Target, Holliday junction resolvase from Oceanobacillus: MQTFEIPGALPNMNKIIAASKKHHMQYSNMKKDFTALVQIHAMNLEKVESADFEIVWYCIDKRQDKDNIMAGQKFIFDGLVKAGVLKNDGWKQIGDVSHRFVIDKENPRIQVNIKEFI

Starting binder, a 70-residue minibinder: QNKKEERKYAKKLLKSVKRALKIALKQSPKTFESLMKSIKKEKKKANKEIKEGSQKLIKEYEKKAKKLFQ

This is the structural model for those sequences.
Amino acid sequence: MQTFEIPGALPNMNKIIAASKKHHMQYSNMKKDFTALVQIHAMNLEKVESADFEIVWYCIDKRQDKDNIMAGQKFIFDGLVKAGVLKNDGWKQIGDVSHRFVIDKENPRIQVNIKEFI
Amino acid sequence: QNKKEERKYAKKLLKSVKRALKIALKQSPKTFESLMKSIKKEKKKANKEIKEGSQKLIKEYEKKAKKLFQ
């Protein structure tokens, strides 16, 4: 099992929608920026052929709905592909994806647990 | 052919490093320091271009962080 963390937060669904409505280049830049952020935090990981994923969202508070927060997983998988940890984000590479939510006002972050099998 | 692919990879990776540094700088000192730790955690097979380019970016953005975060 491999693990890495992304400090802080990723864009939620509301931010993704807002960027898309303002100008297509704003979303394109948001995607590139946060994909790169995840990529660099994941760049020391070993390639896996297929895995189950657990994403633990350490949230500052409960103000955001969980489905809004979970939209940020797009940048996690895009970043893992860009880092070479996954060949792509296909059905063969990505098994089950689970999400856990924990309140941690002092240390907001995202922990990604990669549970390789086969 | 392999040198061409290695140089293309190095260029793309350094572009990603720079993008990540820009975002982390806008977030917080803690986020920036965590990213710097990840960048400095070099893979054994990083070629000379990646090592030199990363070092240049580290130097540049440490100066920016000092000014920004005081």

The site is mostly a helical face of the target, where nonpolar F34, A36, L37 and I40 lie among K32, D33, Q39 and H41. Target P7 and N107 adjoin it. The binder presents S16, V17, R19, A20 and I23 from helix 1, and K30, T31, S34, L35, S38 and K43 from helix 2. All structures and outcomes here are computed, and none is measured. Each step is compared with the reference, the best design so far.

## Step 1: I23L

Binder I23 packs against target D33 and F34. I23L is evaluated for its effect on binding, and the prediction is favorable. Leucine keeps these contacts and adds target L37, probably because branching farther from the backbone suits this nonpolar patch. An unfavorable approach of binder R19 to target K32 also disappears. I23L enters the reference.

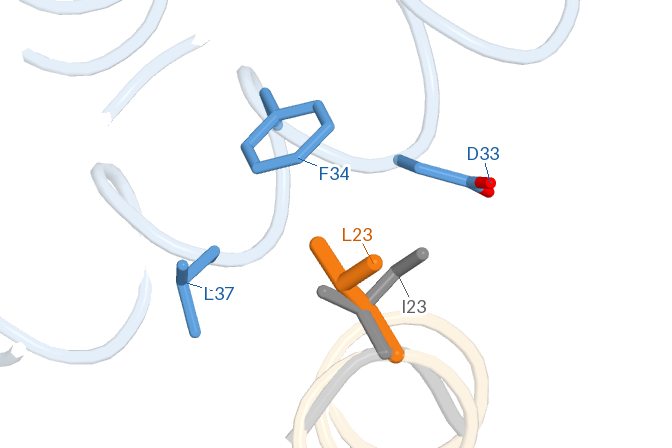
I23L beside target D33, F34 and L37, with the old side chain gray, the new one orange and target residues blue. Dashes in these pictures mark polar contacts in a single prediction; the description keeps to bonds found in a majority of the models.

## Step 2: R19N, T31W, S34L

Binder R19 lies against target K32 and A36 and forms a salt bridge with D33, while binder T31 and S34 rest on target P7. The bottom line is much poorer predicted binding. No reliable pose emerges. Losing the bridge or crowding P7 could contribute, but the replacements cannot be separated.

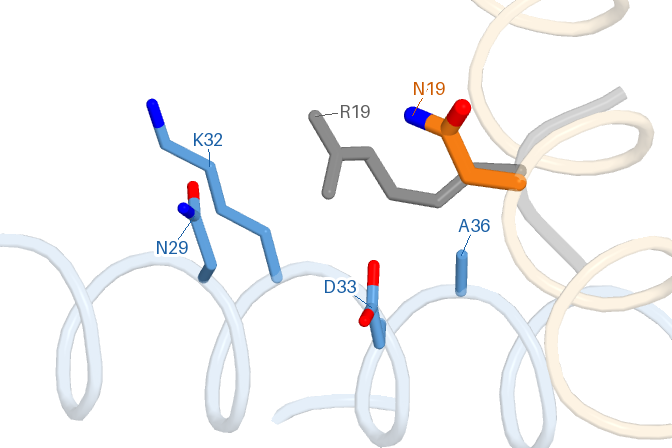
R19N, overlaid on the reference pose, with target N29, K32, D33 and A36.

## Step 3: A20Q

Binder A20 sits against target A36 and L37. What A20Q does is sharply reduce predicted binding. The binder cannot be placed with confidence. A pocket that fits a methyl group probably has neither room nor hydrogen-bond partners for a long amide.

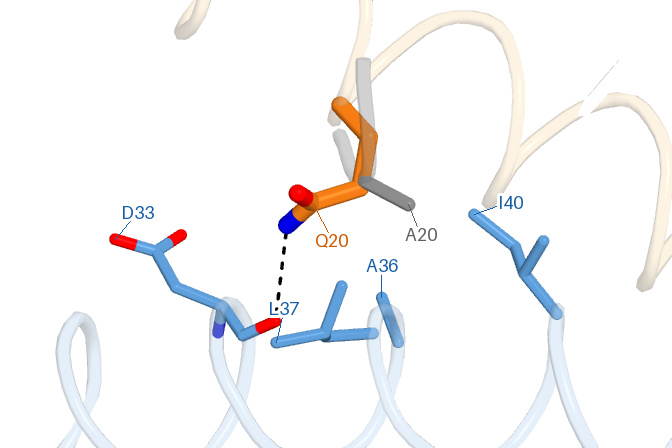
A20Q with target D33, A36, L37 and I40.

## Step 4: A20K, S38H

Binder A20 again faces target A36 and L37, and binder S38 hydrogen-bonds to target H41. With these replacements, the binder is expected to hold the target far less firmly. Its placement is uncertain. Lysine plausibly overfills the same tight spot as glutamine, leaving the effect of S38H unknown.

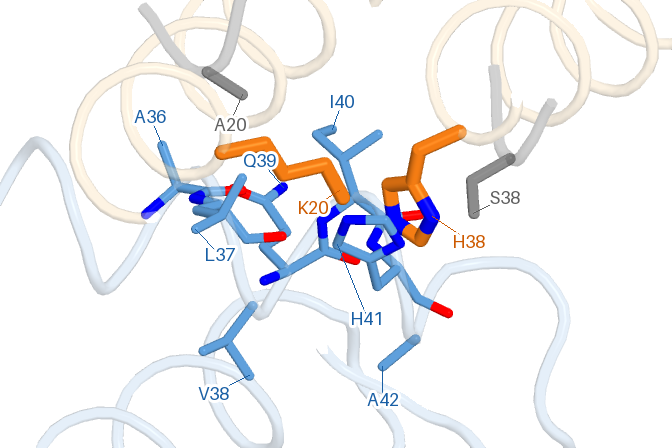
A20K and S38H, overlaid on the reference pose, with target A36, L37, I40, H41 and neighbors.

## Step 5: S34Y, L35I, K41H

Binder S34 touches target P7, binder L35 covers target L37, I40 and H41, and binder K41 grazes target N44. The predicted effect on binding is neutral. Y34 extends across target P7, N107, P108 and R109, while I35 leaves the helical face for P7 and the new histidine finds no steady partner. Binder K26 gains a salt bridge to target D33. Gains and losses seem to cancel, and the reference stands.

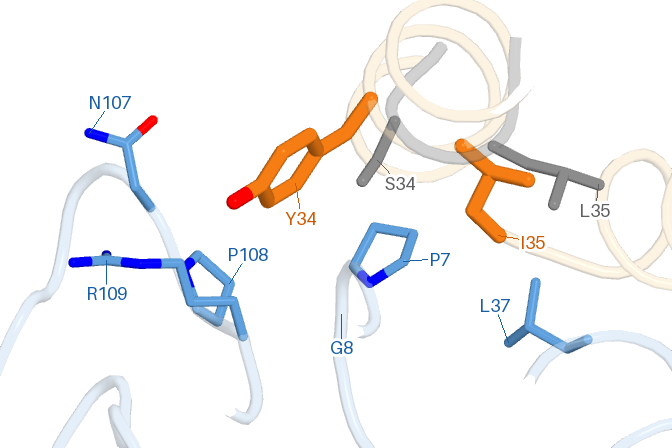
S34Y and L35I near target P7, L37 and N107 to R109, with the old binder overlaid on the new pose.

## Step 6: R19P, S34A, E42Q

Binder R19 pairs with target D33, binder S34 meets target P7, and binder E42 lies on target M43. The net result is far weaker predicted binding. No dependable complex is obtained. Proline is a likely cause, since it both removes the charge and disrupts a helical backbone, but it is not tested alone.

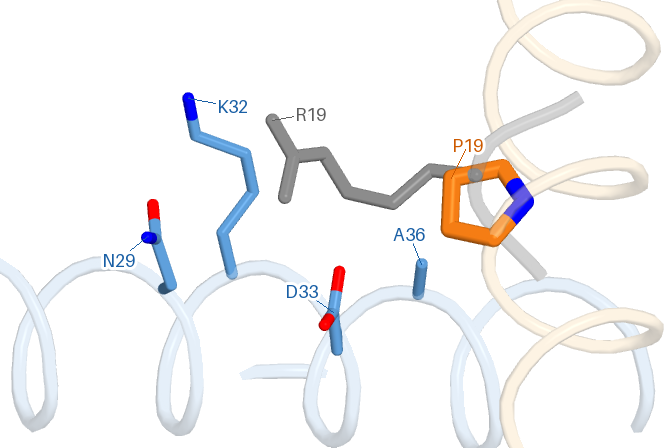
R19P with target N29, K32, D33 and A36.

## Step 7: S16N, L23F, K30E

Binder S16 and K30 hydrogen-bond to target Q39 and N107, respectively, and binder L23 covers target D33, F34 and L37. These replacements leave predicted binding about as it was. N16 retains the bond to Q39 and F23 keeps leucine's partners, suggesting room for a ring. E30 only brushes target P7, and the hydrogen bond to target H41 passes from binder S38 to S34. The reference is unchanged.

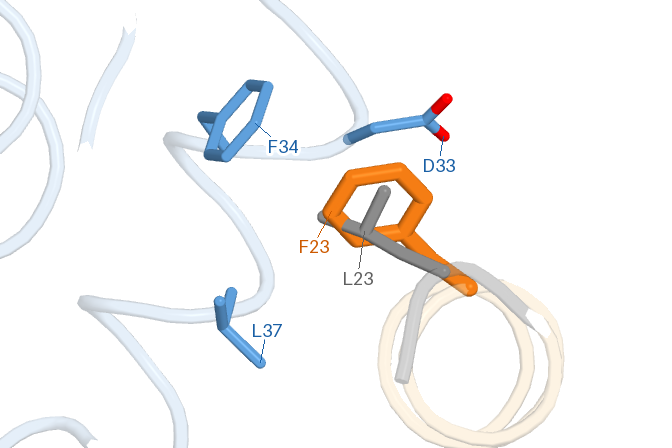
L23F with target D33, F34 and L37.

## Step 8: K30L

Binder K30 donates a hydrogen bond to target N107. With K30L, the binder is predicted to hold the target much less firmly. It adopts a different pose, in which L30 has no stable contact. The lost bond is an incomplete explanation, because the tolerated E30 variant also lacks it. This position may simply need a polar side chain.

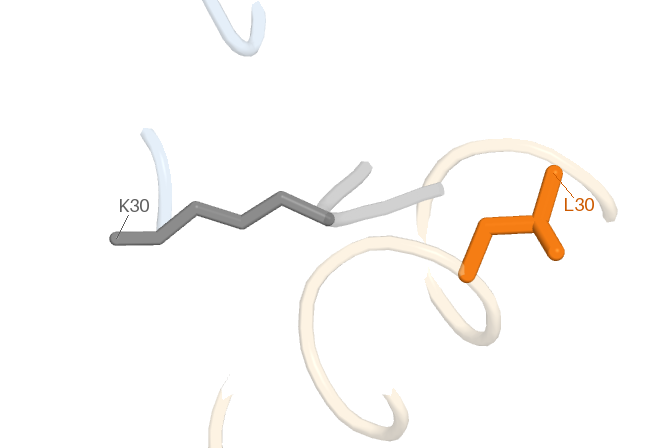
K30L, with the old binder overlaid on the new pose and no target residue near enough to draw.

## Step 9: L23D, K30L, S34G

Binder L23 packs against target D33, F34 and L37, while binder K30 and S34 meet target N107 and P7, respectively. The computed effect on binding is strongly unfavorable. No pose is trustworthy. K30L could suffice to explain this, although aspartate would also bring a like charge toward target D33, and glycine tends to loosen helices.

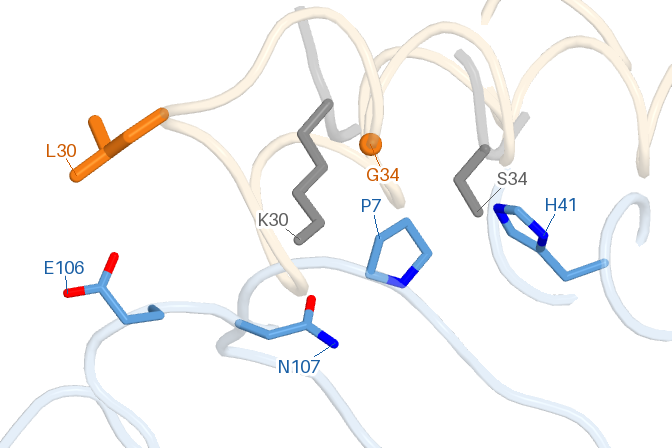
K30L and S34G, overlaid on the reference pose, with target P7, H41, E106 and N107.

## Step 10: R19Y, Q27A

Binder R19 bridges to target D33, and binder Q27 lightly touches target A9, F34 and L37. The bottom line is much poorer modelled binding. The pose is unresolved. A rigid ring may fit badly where flexible arginine lies, though Q27A may share responsibility.

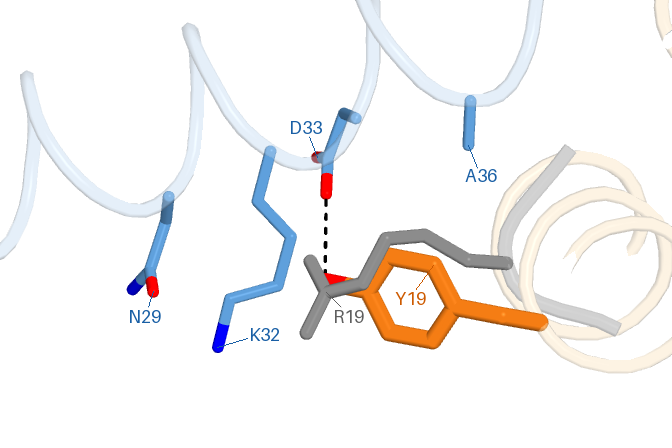
R19Y with target N29, K32, D33 and A36.

## Step 11: V17M, S38N

Binder V17 contacts target I40, and binder S38 hydrogen-bonds to target H41. What the pair does is boost predicted binding. The longer M17 spans target I40 and M43. N38 stays against H41 and gains a backbone-mediated hydrogen bond with target N44, while binder S34 takes over the bond to H41. Wider nonpolar coverage and the added bond may both help. Both replacements are carried forward.

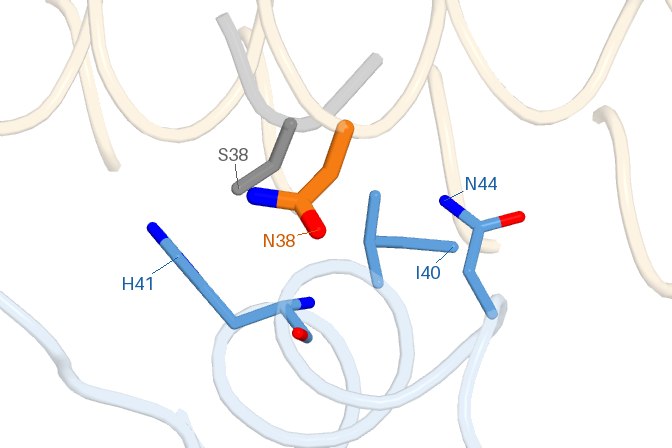
S38N with target I40, H41 and N44.

## Step 12: T31A, L35V

Binder T31 skims target P7, L37 and H41, and binder L35 lies against target I40 and H41. With the replacements, the binder is expected to hold the target about as firmly. Both smaller side chains make only faint contact. Binder N38 loses its bond to target N44, but binder K45 gains one, which may compensate. Neither replacement is kept.

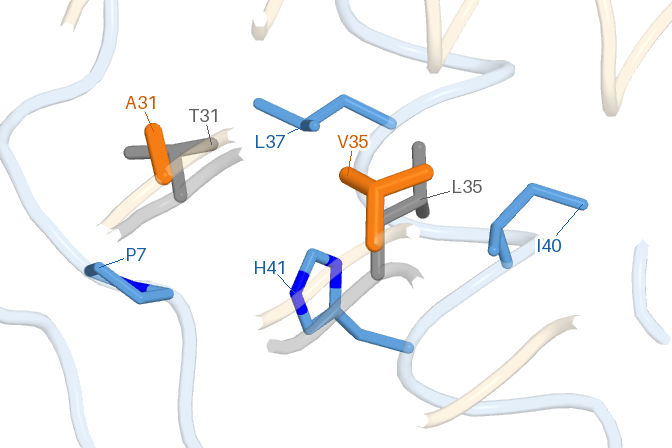
L35V and T31A with target P7, L37, I40 and H41.

## Step 13: L13Q, L23N, E42D

Binder L13 and E42 both contact target M43, and binder L23 covers target D33, F34 and L37. The prediction for binding is strongly unfavorable. Q13 hydrogen-bonds to target Q39 and N23 to the backbone of target D33, but N23 loses L37, and neither Q13 nor D42 reaches M43. Binder S34 and N38 also lose their bonds to target H41 and N44. The new polar contacts apparently cannot make up for these losses.

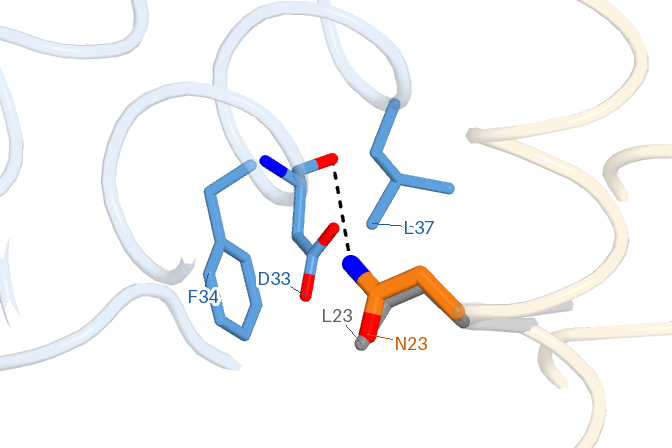
L23N with target D33, F34 and L37.

## Step 14: R19L, N38Q, E42L

Binder R19 pairs with target D33, binder N38 meets target H41 and N44, and binder E42 rests on target M43. The net result is essentially unaffected predicted binding. L19 retains only target A36, Q38 hydrogen-bonds to the backbone of target I40, and L42 stays on M43. The salt bridge thus appears dispensable in this combination, so its loss alone may not explain the earlier R19 variants. The reference stands.

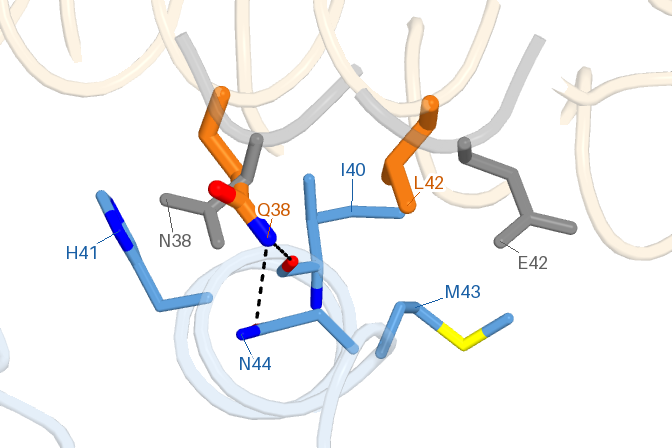
N38Q and E42L with target I40, H41, M43 and N44.

## Step 15: K41I

Binder K41 makes only glancing contact with target N44. K41I leaves predicted binding roughly where it was. Isoleucine settles against N44, and binder K30 gains a hydrogen bond to the backbone of target E106. Packing on a polar residue at the rim probably contributes little, and the variant is not adopted.

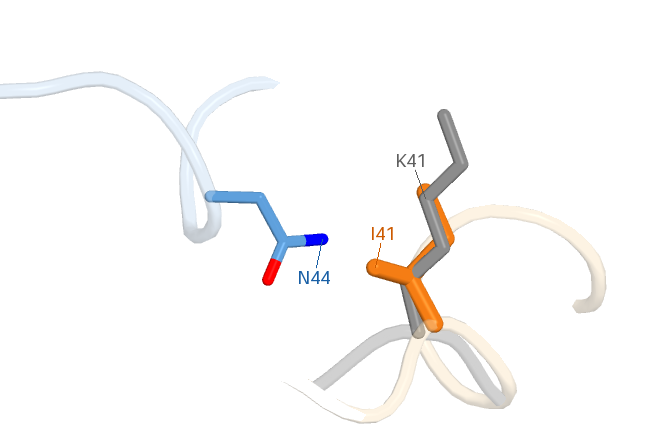
K41I with target N44.

## Step 16: S16T, K41I, E42K

Binder S16 hydrogen-bonds to target Q39, binder K41 grazes target N44, and binder E42 lies on target M43. With these replacements, the binder is predicted to hold the target more firmly. T16 trades the hydrogen bond for packing against target A36, Q39 and I40, plausibly helped by its extra methyl group. I41 contacts N44, K42 stays on M43, and binder R19 gains a hydrogen bond to target N29. Since K41I alone is neutral, the gain likely involves S16T, E42K or their combination with it. All three are carried forward.

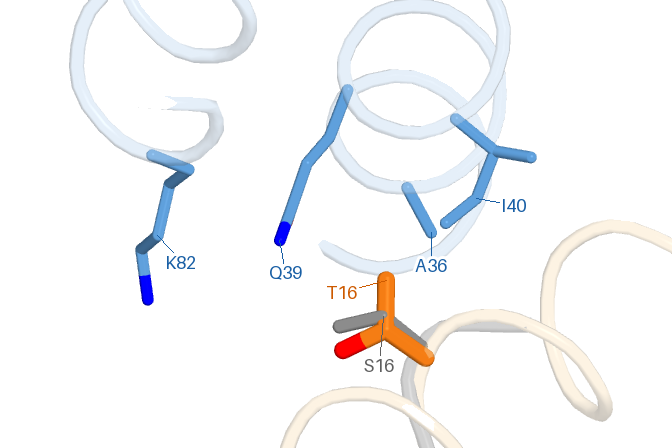
S16T with target A36, Q39, I40 and K82.

## Final design

The best design overall comes from step 16 and carries S16T, V17M, I23L, S38N, K41I and E42K. Its interface is modelled with confidence, and its predicted binding is far better than that of the starting binder.

Final sequence: QNKKEERKYAKKLLKTMKRALKLALKQSPKTFESLMKNIKIKKKKANKEIKEGSQKLIKEYEKKAKKLFQ

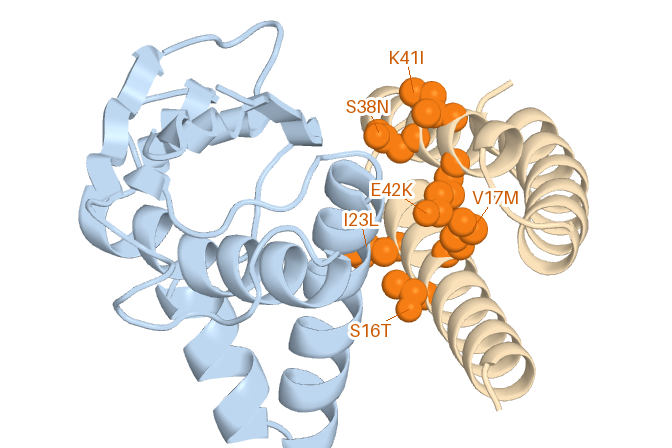
The final complex, with the target pale blue, the binder pale orange and side chains that differ from the start as orange spheres.

## What the target wants

The predictions favor close nonpolar packing from helix 1: leucine at binder position 23 over target F34 and L37, and a small alanine at 20 against target A36 and I40. Threonine at 16 and methionine at 17 extend this coverage across target I40 and M43, although each improves the design only alongside other replacements.

Around this core, the favored binder residues are R19 at target D33 and N29, K30 at target E106 and N107, S34 at target H41, and N38 at target H41 and N44. Binder positions 31, 35, 41 and 42 add packing but tolerate some variation.

The clearest things to avoid are a long polar side chain at binder position 20 and leucine at 30. Short polar residues at 23, and asparagine, proline or tyrosine at 19, also appear disfavored, though that evidence comes only from combined replacements.